Nanobody interface design against a Pinctada maxima Kunitz protein

A protein surface that mixes aromatic rings with charged and polar groups makes competing demands on a binder. Covering the rings removes them from water, which is favorable, but it can also strip water from neighboring groups that then need new partners. That was the problem posed by BPTI/Kunitz domain-containing protein 3 from Pinctada maxima, and the binder was a nanobody (VHH) of 115 residues. All structures and outcomes here were computed, and none was checked by experiment.

Target sequence, which may be only part of the protein: QFDPSKWFMGSNLGGLQGFGVLPARCLNYLEAGYSRGNRLPSHRFFFNSTSGNCEQFVYYGRGGNRNNFRDVFKCMKSCGCKQQRNGGVPCNPPSQPVVRYYYDTFTKLCNTFQHTGCGGNSNHFKDWNDCFFTCGNGFET

Starting nanobody: QLQLVESGGGLVQAGGSMRLSCAASRNIENLQSGWHRQAPGKQRELVAKIFSSLTDYADSVKGRFTISRDNTKNTVYLQMNSLKVEDTAVYYCAAVVPPTQESYWGQGTQVTVSS

This is the structural model for those sequences.
Amino acid sequence: QFDPSKWFMGSNLGGLQGFGVLPARCLNYLEAGYSRGNRLPSHRFFFNSTSGNCEQFVYYGRGGNRNNFRDVFKCMKSCGCKQQRNGGVPCNPPSQPVVRYYYDTFTKLCNTFQHTGCGGNSNHFKDWNDCFFTCGNGFET
Amino acid sequence: QLQLVESGGGLVQAGGSMRLSCAASRNIENLQSGWHRQAPGKQRELVAKIFSSLTDYADSVKGRFTISRDNTKNTVYLQMNSLKVEDTAVYYCAAVVPPTQESYWGQGTQVTVSS
């Protein structure tokens, strides 16, 4: 009696993490561009693949790359929400795990997971509404 | 059981303004609500959404449309300014109910922008 569905899951259910593949634009290095003509500097967001966060930077108006978003929600929807969930690192001093929400790109739902409270990435929300407002696209029919 | 009923649609000249209303059958304070539209021959697209003080808009309407709500009237609004012919569509109100993440939709209201 061999159940292929259980075997193909690989690790035990408690240890299996979803695998996300970030779009190529999310892996571009930060490029603040340059100033020329009447283009004024503005605040933009980029996805920092090292920190796992959408971070603000000053964009000088010309040049750059596609890792450049006008607002944090667009950065999160394109990059941050597509990260594999990360349960964090041990806190110092130690603390009890907490329940948080993450966006699952496979199911397109916001689900719970255990988090240490320390570290992790930006696919990490205190409640369902923040997760779905940030990462969900439209309303399902 | 959540019912959503849109109103306020109709015919308007380009450059004009129109306000859509979406009356809900119960309190919507803790729900995410929004407006979608579907133009002839096009896929339905998100126009705007609101939860608490957070709002988000499609790029095509940013700066021209404003979503708001009045929790005491269980009503979500879409103020549409500087209307263009390409805004012509059936506009649908929608809300998502946690934790099942089930969506509820209104019947739609036609908005027609004439040149």
């Amino acid at each position: 009696q061999f159940d292929p569905s259980k075997w193909f899951m690989g690790s035990n259910l408690g240890g299996l993490q979803g695998f996300g593949v970030l779009p190529a634009r999310c892996l571009n290095y930060l490029e603040a561009g340059y100033s020329r003509g009447n283009r004024l500097p503005s605040h933009r967001f980029f996805f920092n693949s090292t920190s796992g966060n959408c971070e603000q930077f000053v964009y000088y108006g010309r040049g750059g790359n596609r890792n450049n978003f006008r607002d944090v929600f667009k950065c999160m929807k394109s990059c941050g929400c597509k990260q594999q969930r990360n349960g964090g690192v041990p806190c110092n001093p130690p603390s009890q795990p907490v329940v948080r929400y993450y966006y699952d790109t496979f199911t397109k739902l916001c689900n719970t997971f255990q988090h240490t409270g320390c570290g992790g990435n930006s696919n990490h929300f205190k409640d369902w509404n923040d997760c779905f407002f940030t990462c969900g696209n439209g309303f399902e029919t | 059981q959540l019912q959503l009923v849109e109103s306020g649609g109709g015919l308007v000249q380009a450059g004009g303004s129109m306000r859509l209303s979406c009356a809900a059958s119960r309190n919507i304070e803790n729900l995410q609500s929004g407006w979608h539209r579907q133009a002839p021959g096009k896929q339905r697209e998100l126009v705007a959404k609101i939860f608490s003080s957070l709002t988000d808009y499609a790029d095509s309407v940013k700066g021209r449309f404003t979503i708001s709500r009045d929790n005491t009237k269980n009503t979500v609004y879409l103020q549409m300014n500087s209307l263009k012919v390409e805004d012509t569509a059936v506009y649908y109100c929608a809300a998502v109910v946690p934790p099942t993440q089930e969506s509820y939709w209104g019947q739609g209201t036609q908005v027609t922008v004439s040149s």

Residues are numbered sequentially along each chain, not by an antibody scheme. Every swap was made in the binder, on the best design so far, called the current lead. The starting nanobody could not be placed reliably on the target.

1. The first mutant modeled was Ile50Val and Tyr57Gly in CDR2 with Pro98Ile in CDR3, and it appeared to leave predicted binding as poor as before. Trimming two side chains and removing a proline's backbone constraint produced no dependable pose, so there were no contacts to interpret. The starting design remained the current lead.

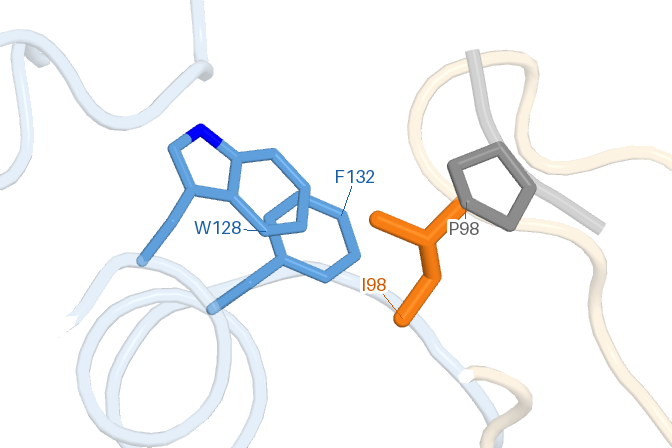
Pro98Ile is shown with target Trp128 and Phe132, with the old side chain gray, the new one orange and target residues blue, as in all close-ups. Throughout, dashed lines are the polar contacts of just the one model drawn; the text counts only contacts that most of the models share.

2. As far as predicted binding went, Thr55Trp in CDR2 with Ala95Tyr in CDR3 was neutral. Large aromatic side chains offer more surface to bury, but adding them here left the binder's placement just as uncertain. Neither swap was kept.

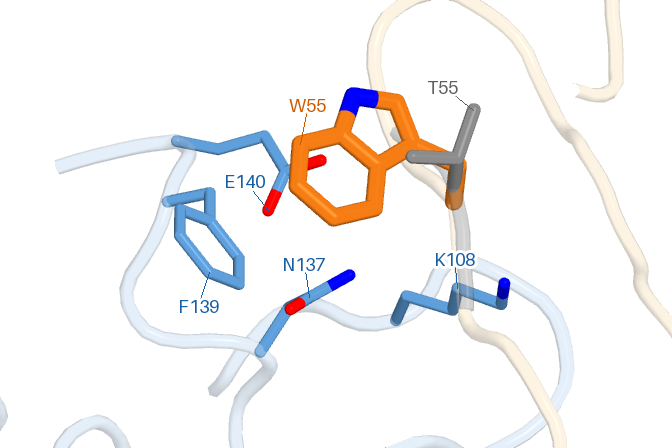
Thr55Trp is shown with target Lys108, Asn137, Phe139 and Glu140.

3. It seemed that Gln32Thr in CDR1 with Ile50Trp in CDR2 left predicted affinity where it was. A shorter polar side chain in one loop and a bulky ring in the other still gave no credible complex, and the starting design stayed in place.

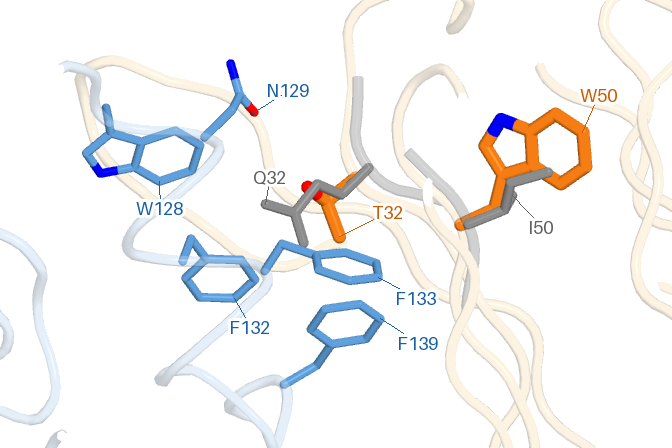
Gln32Thr and Ile50Trp are shown with target Trp128, Asn129, Phe132, Phe133 and Phe139.

4. Applied to this binder, Asp56Tyr in CDR2 was predicted to be highly beneficial for binding. A defined pose emerged, in which the tyrosine lay against target Asp71, Phe73 and Phe133 and hydrogen-bonded to Asp71. In that pose an aspartate would presumably have faced a like charge while offering little to the phenylalanines. Tyrosine could serve both kinds of neighbor, with a ring for the nonpolar surface and a hydroxyl for the carboxylate. This single swap accounted for the gain, and the mutant became the current lead.

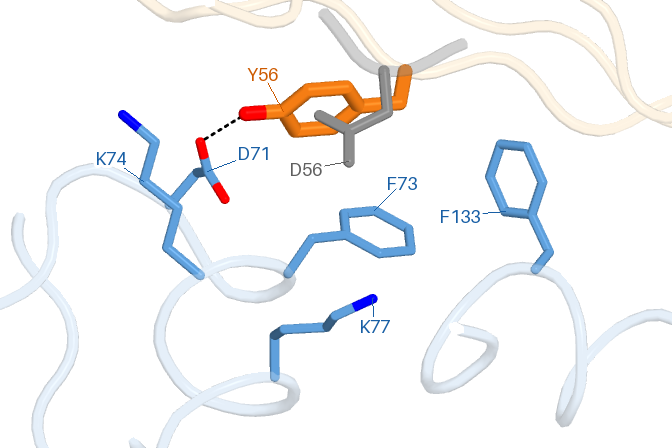
Asp56Tyr is shown with target Asp71, Phe73, Lys74, Lys77 and Phe133.

5. With Gln32Val in CDR1 and Pro98Ser in CDR3, the modeled interface was likely a little better than that of the current lead. Gln32 had touched target Phe132 and Phe139, and valine added Asn129 and Phe133, plausibly suiting these largely aromatic surroundings. Serine kept proline's contact with target Trp128 but lost Phe132. The pose shifted as well. The backbone of binder Asn30 hydrogen-bonded to target Asn129, binder Asp59 formed a salt bridge with target Lys74, and binder Tyr56 moved its hydrogen bond from target Asp71 to Lys74. Binder Phe51 left target Trp128 and Phe132. Neither swap could be credited alone, and both were carried forward.

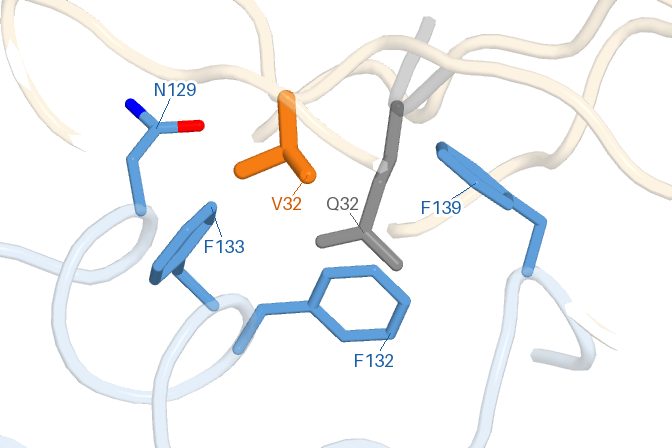
Gln32Val is shown with target Asn129, Phe132, Phe133 and Phe139.

6. Phe51Tyr in CDR2 was evaluated, and the mutant was predicted to bind about as strongly as the current lead. The ring stayed against target Asn129 and Phe133, and the added hydroxyl reached Asp127. Binder Leu54 picked up target Lys6 and Trp7, but binder Tyr56 lost its hydrogen bond to target Lys74. The gains and the loss may have canceled, and the mutant was set aside.

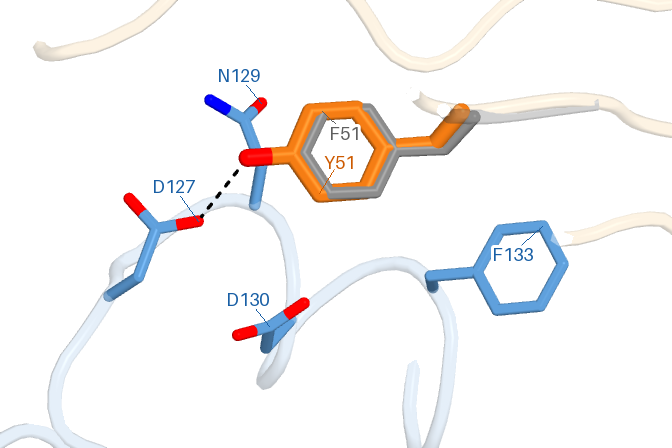
Phe51Tyr is shown with target Asp127, Asn129, Asp130 and Phe133.

7. The next model carried Val32Pro in CDR1 and Ser103Leu in CDR3, which appeared to impair predicted binding severely. No reliable pose remained. Val32 had sat among target Asn129, Phe132, Phe133 and Phe139, while Ser103 had hydrogen-bonded to target Thr141 and the backbone of Phe139. Leucine has no hydroxyl for such bonds, and proline could have distorted CDR1, so either swap might have been responsible. Both were dropped.

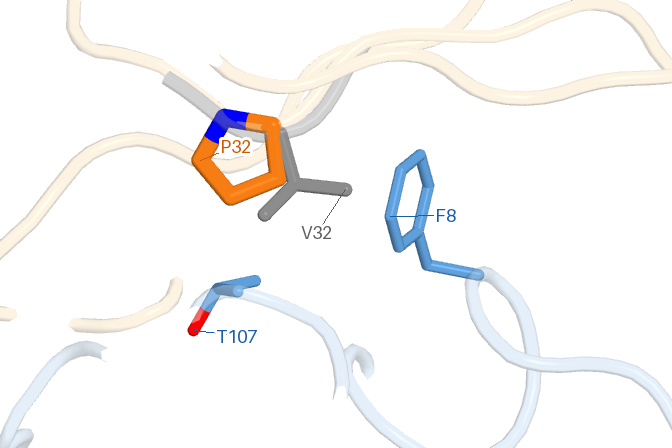
Val32Pro is shown with target Phe8 and Thr107.

8. For predicted binding, Ser33Thr in CDR1 together with Phe51Tyr in CDR2 was beneficial. Tyr51 again added a hydrogen bond to target Asp127 while keeping its ring on Asn129 and Phe133. Since Phe51Tyr alone had been neutral, Ser33Thr evidently mattered, by itself or in combination. The contacts did not explain why, because threonine, like serine, only grazed target Phe139. Both swaps entered the current lead.

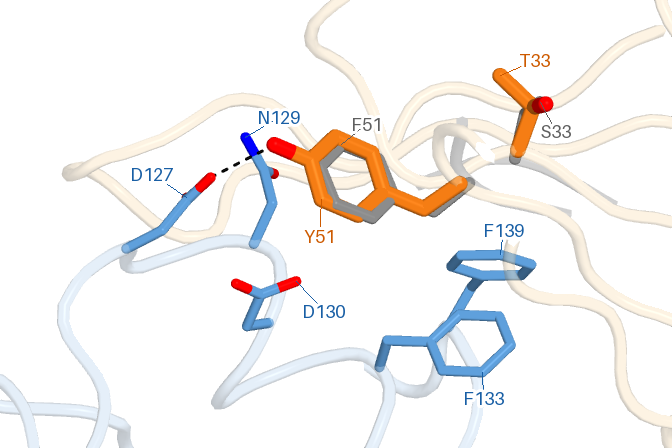
Phe51Tyr and Ser33Thr are shown with target Asp127, Asn129, Asp130, Phe133 and Phe139.

9. It seemed that Thr33Ala in CDR1, Leu54Arg in CDR2 and Pro99Glu in CDR3 left predicted affinity slightly higher. Leu54 had rested on target Phe133. Arginine kept that contact, reached Phe73, formed a salt bridge with Asp130 and hydrogen-bonded to Thr134. Its long nonpolar stem and charged tip looked well matched to rings bordered by an acid. Position 33 still only brushed target Phe139, and position 99 lost its faint contact with target Trp128. Among other changes, binder His36 and Lys49 gained target Gly138 and Phe139, respectively, while binder Gln101 left target Leu109. Arginine offered the most visible explanation, though it was not tested alone. All three swaps were kept.

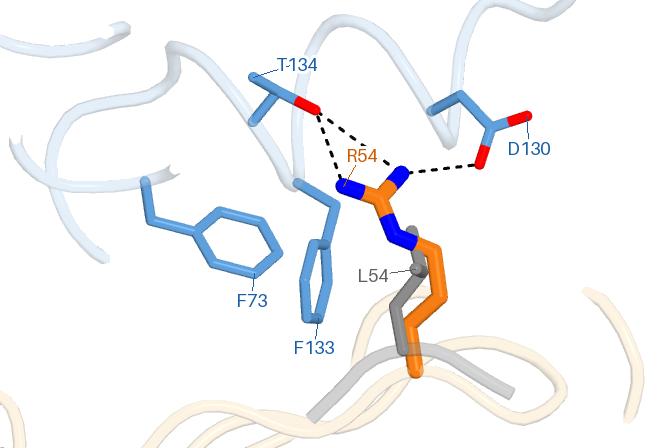
Leu54Arg is shown with target Phe73, Asp130, Phe133 and Thr134.

10. Applied to the current lead, Ala33Val in CDR1 was predicted to be detrimental to binding. Neither side chain made more than glancing contact with target Phe139, but nearby contacts changed. Binder His36 lost target Gly138, and binder Lys49 traded target Phe139 for Phe73, coming close to the like charge of target Lys77. Binder Ser103 moved a hydrogen bond from the target backbone at Phe139 to Glu140. The cost was probably indirect, and branching alone could not explain it, since the similarly shaped threonine had done well earlier. Alanine stayed.

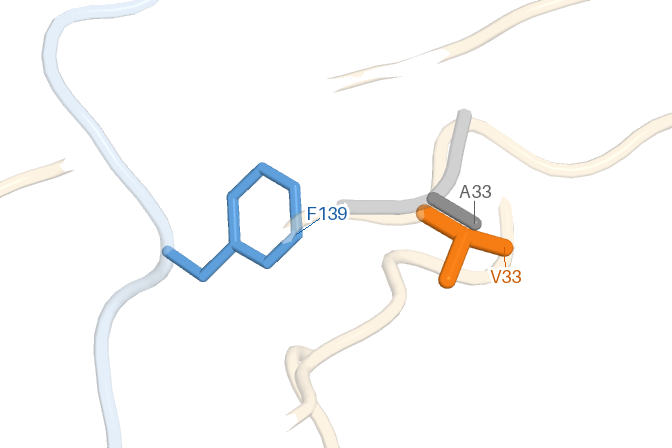
Ala33Val is shown with target Phe139.

11. With Lys49Tyr in CDR2 and Ala94Met and Glu102Ala in CDR3, the modeled interface was likely far worse than that of the current lead. The binder no longer had a trustworthy placement. Lys49 had hydrogen-bonded to the backbone of target Phe133 and lain along Phe133 and Phe139. Ala94 had also touched Phe139, whereas Glu102 had scarcely reached target Thr141. Two bulkier residues may have crowded the space around Phe139, but the swaps were not separated. None was retained.

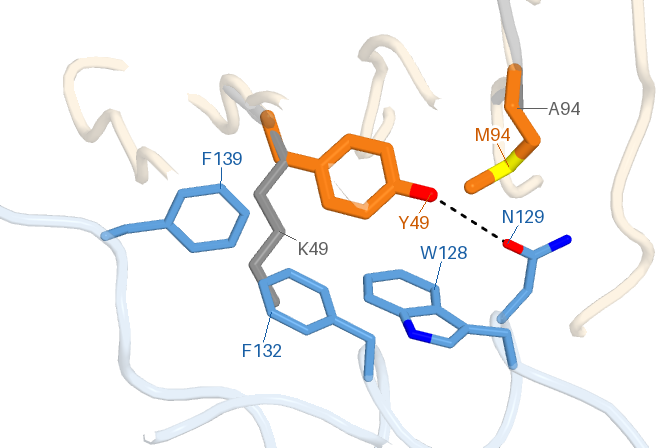
Lys49Tyr and Ala94Met are shown with target Trp128, Asn129, Phe132 and Phe139.

12. Ala33Tyr in CDR1 was evaluated with Ala94Phe and Gln101Phe in CDR3, and the mutant was predicted to bind far more weakly than the current lead. Both alanines had bordered target Phe139, and Gln101 had rested against target Trp128. With three new rings, no convincing pose was found. One reading was that the target's own ring needed the room the alanines left. The current lead was unchanged.

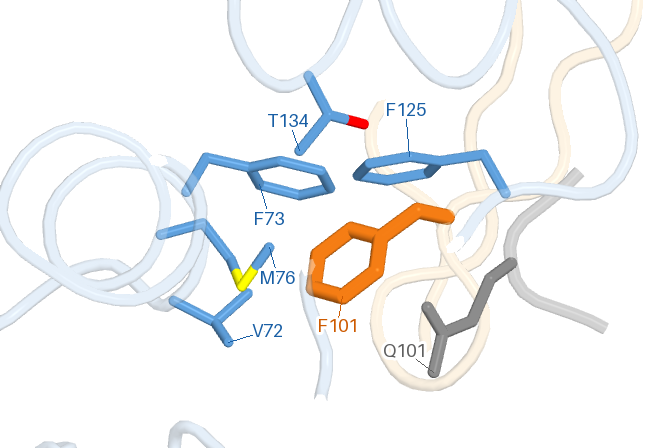
Gln101Phe is shown with target Val72, Phe73, Met76, Phe125 and Thr134.

13. Modeled next were Ala95Tyr and Glu102Leu in CDR3, and they appeared to impair predicted binding greatly. Despite its size, tyrosine made no more of target Phe139 than alanine's marginal contact had, and leucine lost the slight touch on target Thr141. Binder Val32, His36 and Lys49 lost their packing against target Phe133, Gly138 and Phe139, respectively. New hydrogen bonds to the target backbone at Gly136 and Glu140 apparently did not compensate. The swaps seemed to disturb their neighbors' fit, and both were discarded.

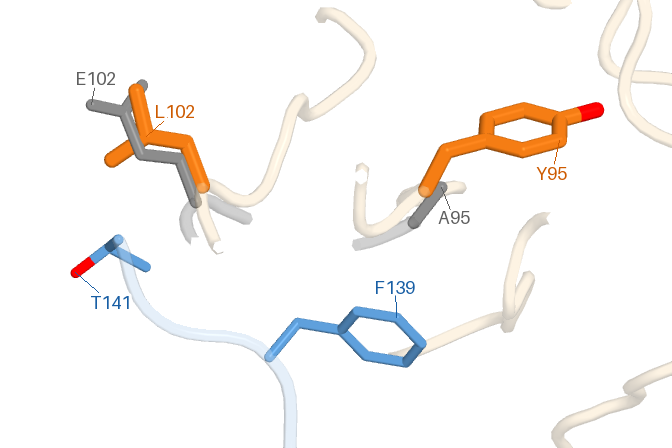
Ala95Tyr and Glu102Leu are shown with target Phe139 and Thr141.

14. As far as predicted binding went, restoring three starting residues through Tyr51Phe and Arg54Leu in CDR2 and Ser98Pro in CDR3 was detrimental. Nonpolar contact remained plentiful, with Phe51 and Pro98 both on target Trp128 and Phe132. However, the hydrogen bonds to target Asp127 and Thr134 and the salt bridge to Asp130 were gone. The pose shifted, and binder Tyr56 regained its bond to target Asp71 while binder Asn30 lost its bond to target Asn129. This suggested that packing could not replace the polar links along the target helix, although no single swap was isolated. The reversions were not kept.

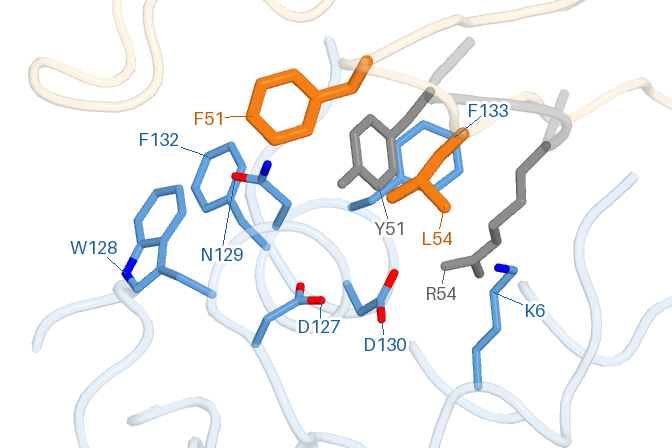
Tyr51Phe and Arg54Leu are shown with target residues including Asp127, Trp128, Asn129, Asp130, Phe132 and Phe133.

15. It seemed that Lys49Met and Tyr51Val in CDR2 left predicted affinity much lower. Methionine preserved lysine's packing against target Phe133 and Phe139 but could not donate its hydrogen bond to the Phe133 backbone. Valine still touched target Asn129 and Phe133 but lost Asp130 and the bond to Asp127. Binder Asn30 also let go of target Asn129. Removing the polar tips of both side chains was a plausible cause, though the missing ring may also have mattered. The current lead stood.

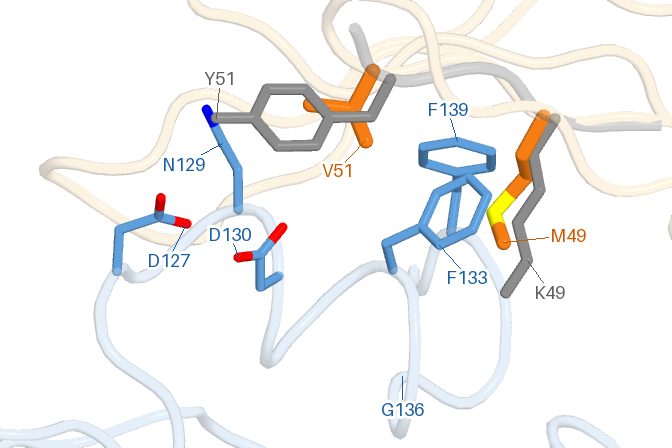
Tyr51Val and Lys49Met are shown with target Asp127, Asn129, Asp130, Phe133, Gly136 and Phe139.

16. Applied to CDR1, Asn30Asp and Ala33Asp were predicted to be strongly detrimental to binding. Their own contacts were unchanged, with position 30 keeping its backbone hydrogen bond to target Asn129 and position 33 still skimming target Phe139. Between them, however, binder Val32 came away from target Asn129, Phe133 and Phe139. Two carboxylates may have been hard to accommodate beside an aromatic, partly acidic surface. Neither was carried forward.

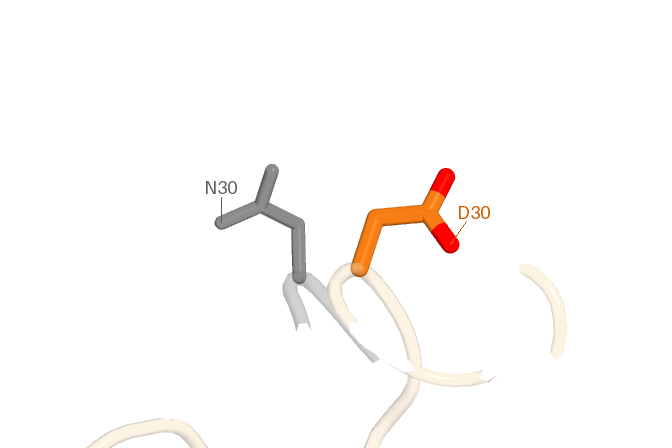
Asn30Asp is shown with no target residue near enough to be drawn.

17. With Lys49Tyr and Arg54His in CDR2 and Ala95Asp in CDR3, the modeled interface was likely much poorer than that of the current lead. The pose became indeterminate. Tyrosine probably could not reproduce lysine's bond to the backbone of target Phe133, and histidine, shorter and mostly uncharged, was an unlikely substitute for arginine at target Asp130. Aspartate also put a charge where alanine had bordered target Phe139. Any of these could have contributed, and all were dropped.

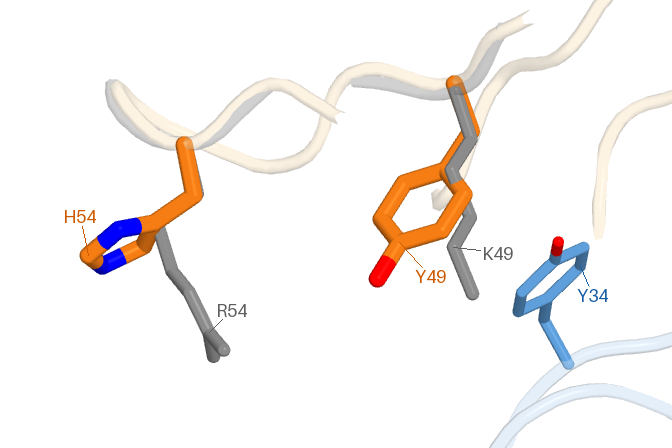
Lys49Tyr and Arg54His are shown with target Tyr34.

18. Glu102Tyr in CDR3 was evaluated, and the mutant was predicted to bind more weakly than the current lead. Glutamate had only just reached target Thr141, and tyrosine found no lasting partner. Binder Ser103 and Trp105 gained hydrogen bonds to the backbone of target Glu140, but binder His36 left target Gly138 and binder Lys62 lost its salt bridge with target Asp71. The local contacts did not explain how this swap caused those wider changes. Glutamate was retained.

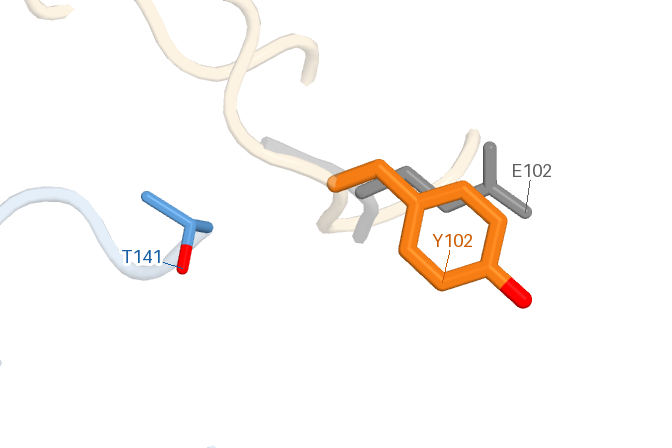
Glu102Tyr is shown with target Thr141.

The best design overall was mutant 9, which differed from the start by Gln32Val, Ser33Ala, Phe51Tyr, Leu54Arg, Asp56Tyr, Pro98Ser and Pro99Glu. Its predicted binding was far better than that of the starting nanobody, although confidence in its interface was only moderate.

Final sequence: QLQLVESGGGLVQAGGSMRLSCAASRNIENLVAGWHRQAPGKQRELVAKIYSSRTYYADSVKGRFTISRDNTKNTVYLQMNSLKVEDTAVYYCAAVVSETQESYWGQGTQVTVSS

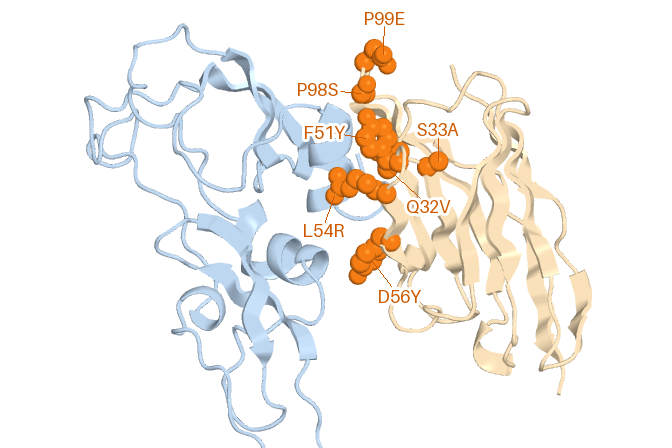
The whole final complex is shown with the target pale blue, the binder pale orange and side chains that differ from the start as orange spheres.

On this target, the predictions favored CDR2 side chains that combine a nonpolar body with a polar tip. Binder Tyr56, against target Phe73, had the clearest support from a single swap. Binder Lys49, Tyr51 and Arg54 covered target Phe133 while bonding to its backbone, to Asp127, and to Asp130 and Thr134, respectively, although the case for keeping them came from combined swaps. Binder framework residues Asp59 and Lys62 added salt bridges to target Lys74 and Asp71.

The predictions also favored preserving the space around target Phe139, lined by binder Val32, His36, Leu46, Lys49, Ala94, Val96 and Trp105. Beside it, binder Ser103 supplied hydrogen bonds to the end of the target chain, while binder Val96, Ser98 and Gln101 covered target Trp128. In this setting, alanine was preferred to valine at binder position 33, and glutamate to tyrosine at 102, though neither position made much direct contact. The predictions disfavored combinations that put bulk or negative charge at binder positions 33 and 95, enlarged 94, or removed the polar tips at 49, 51, 54 and 103.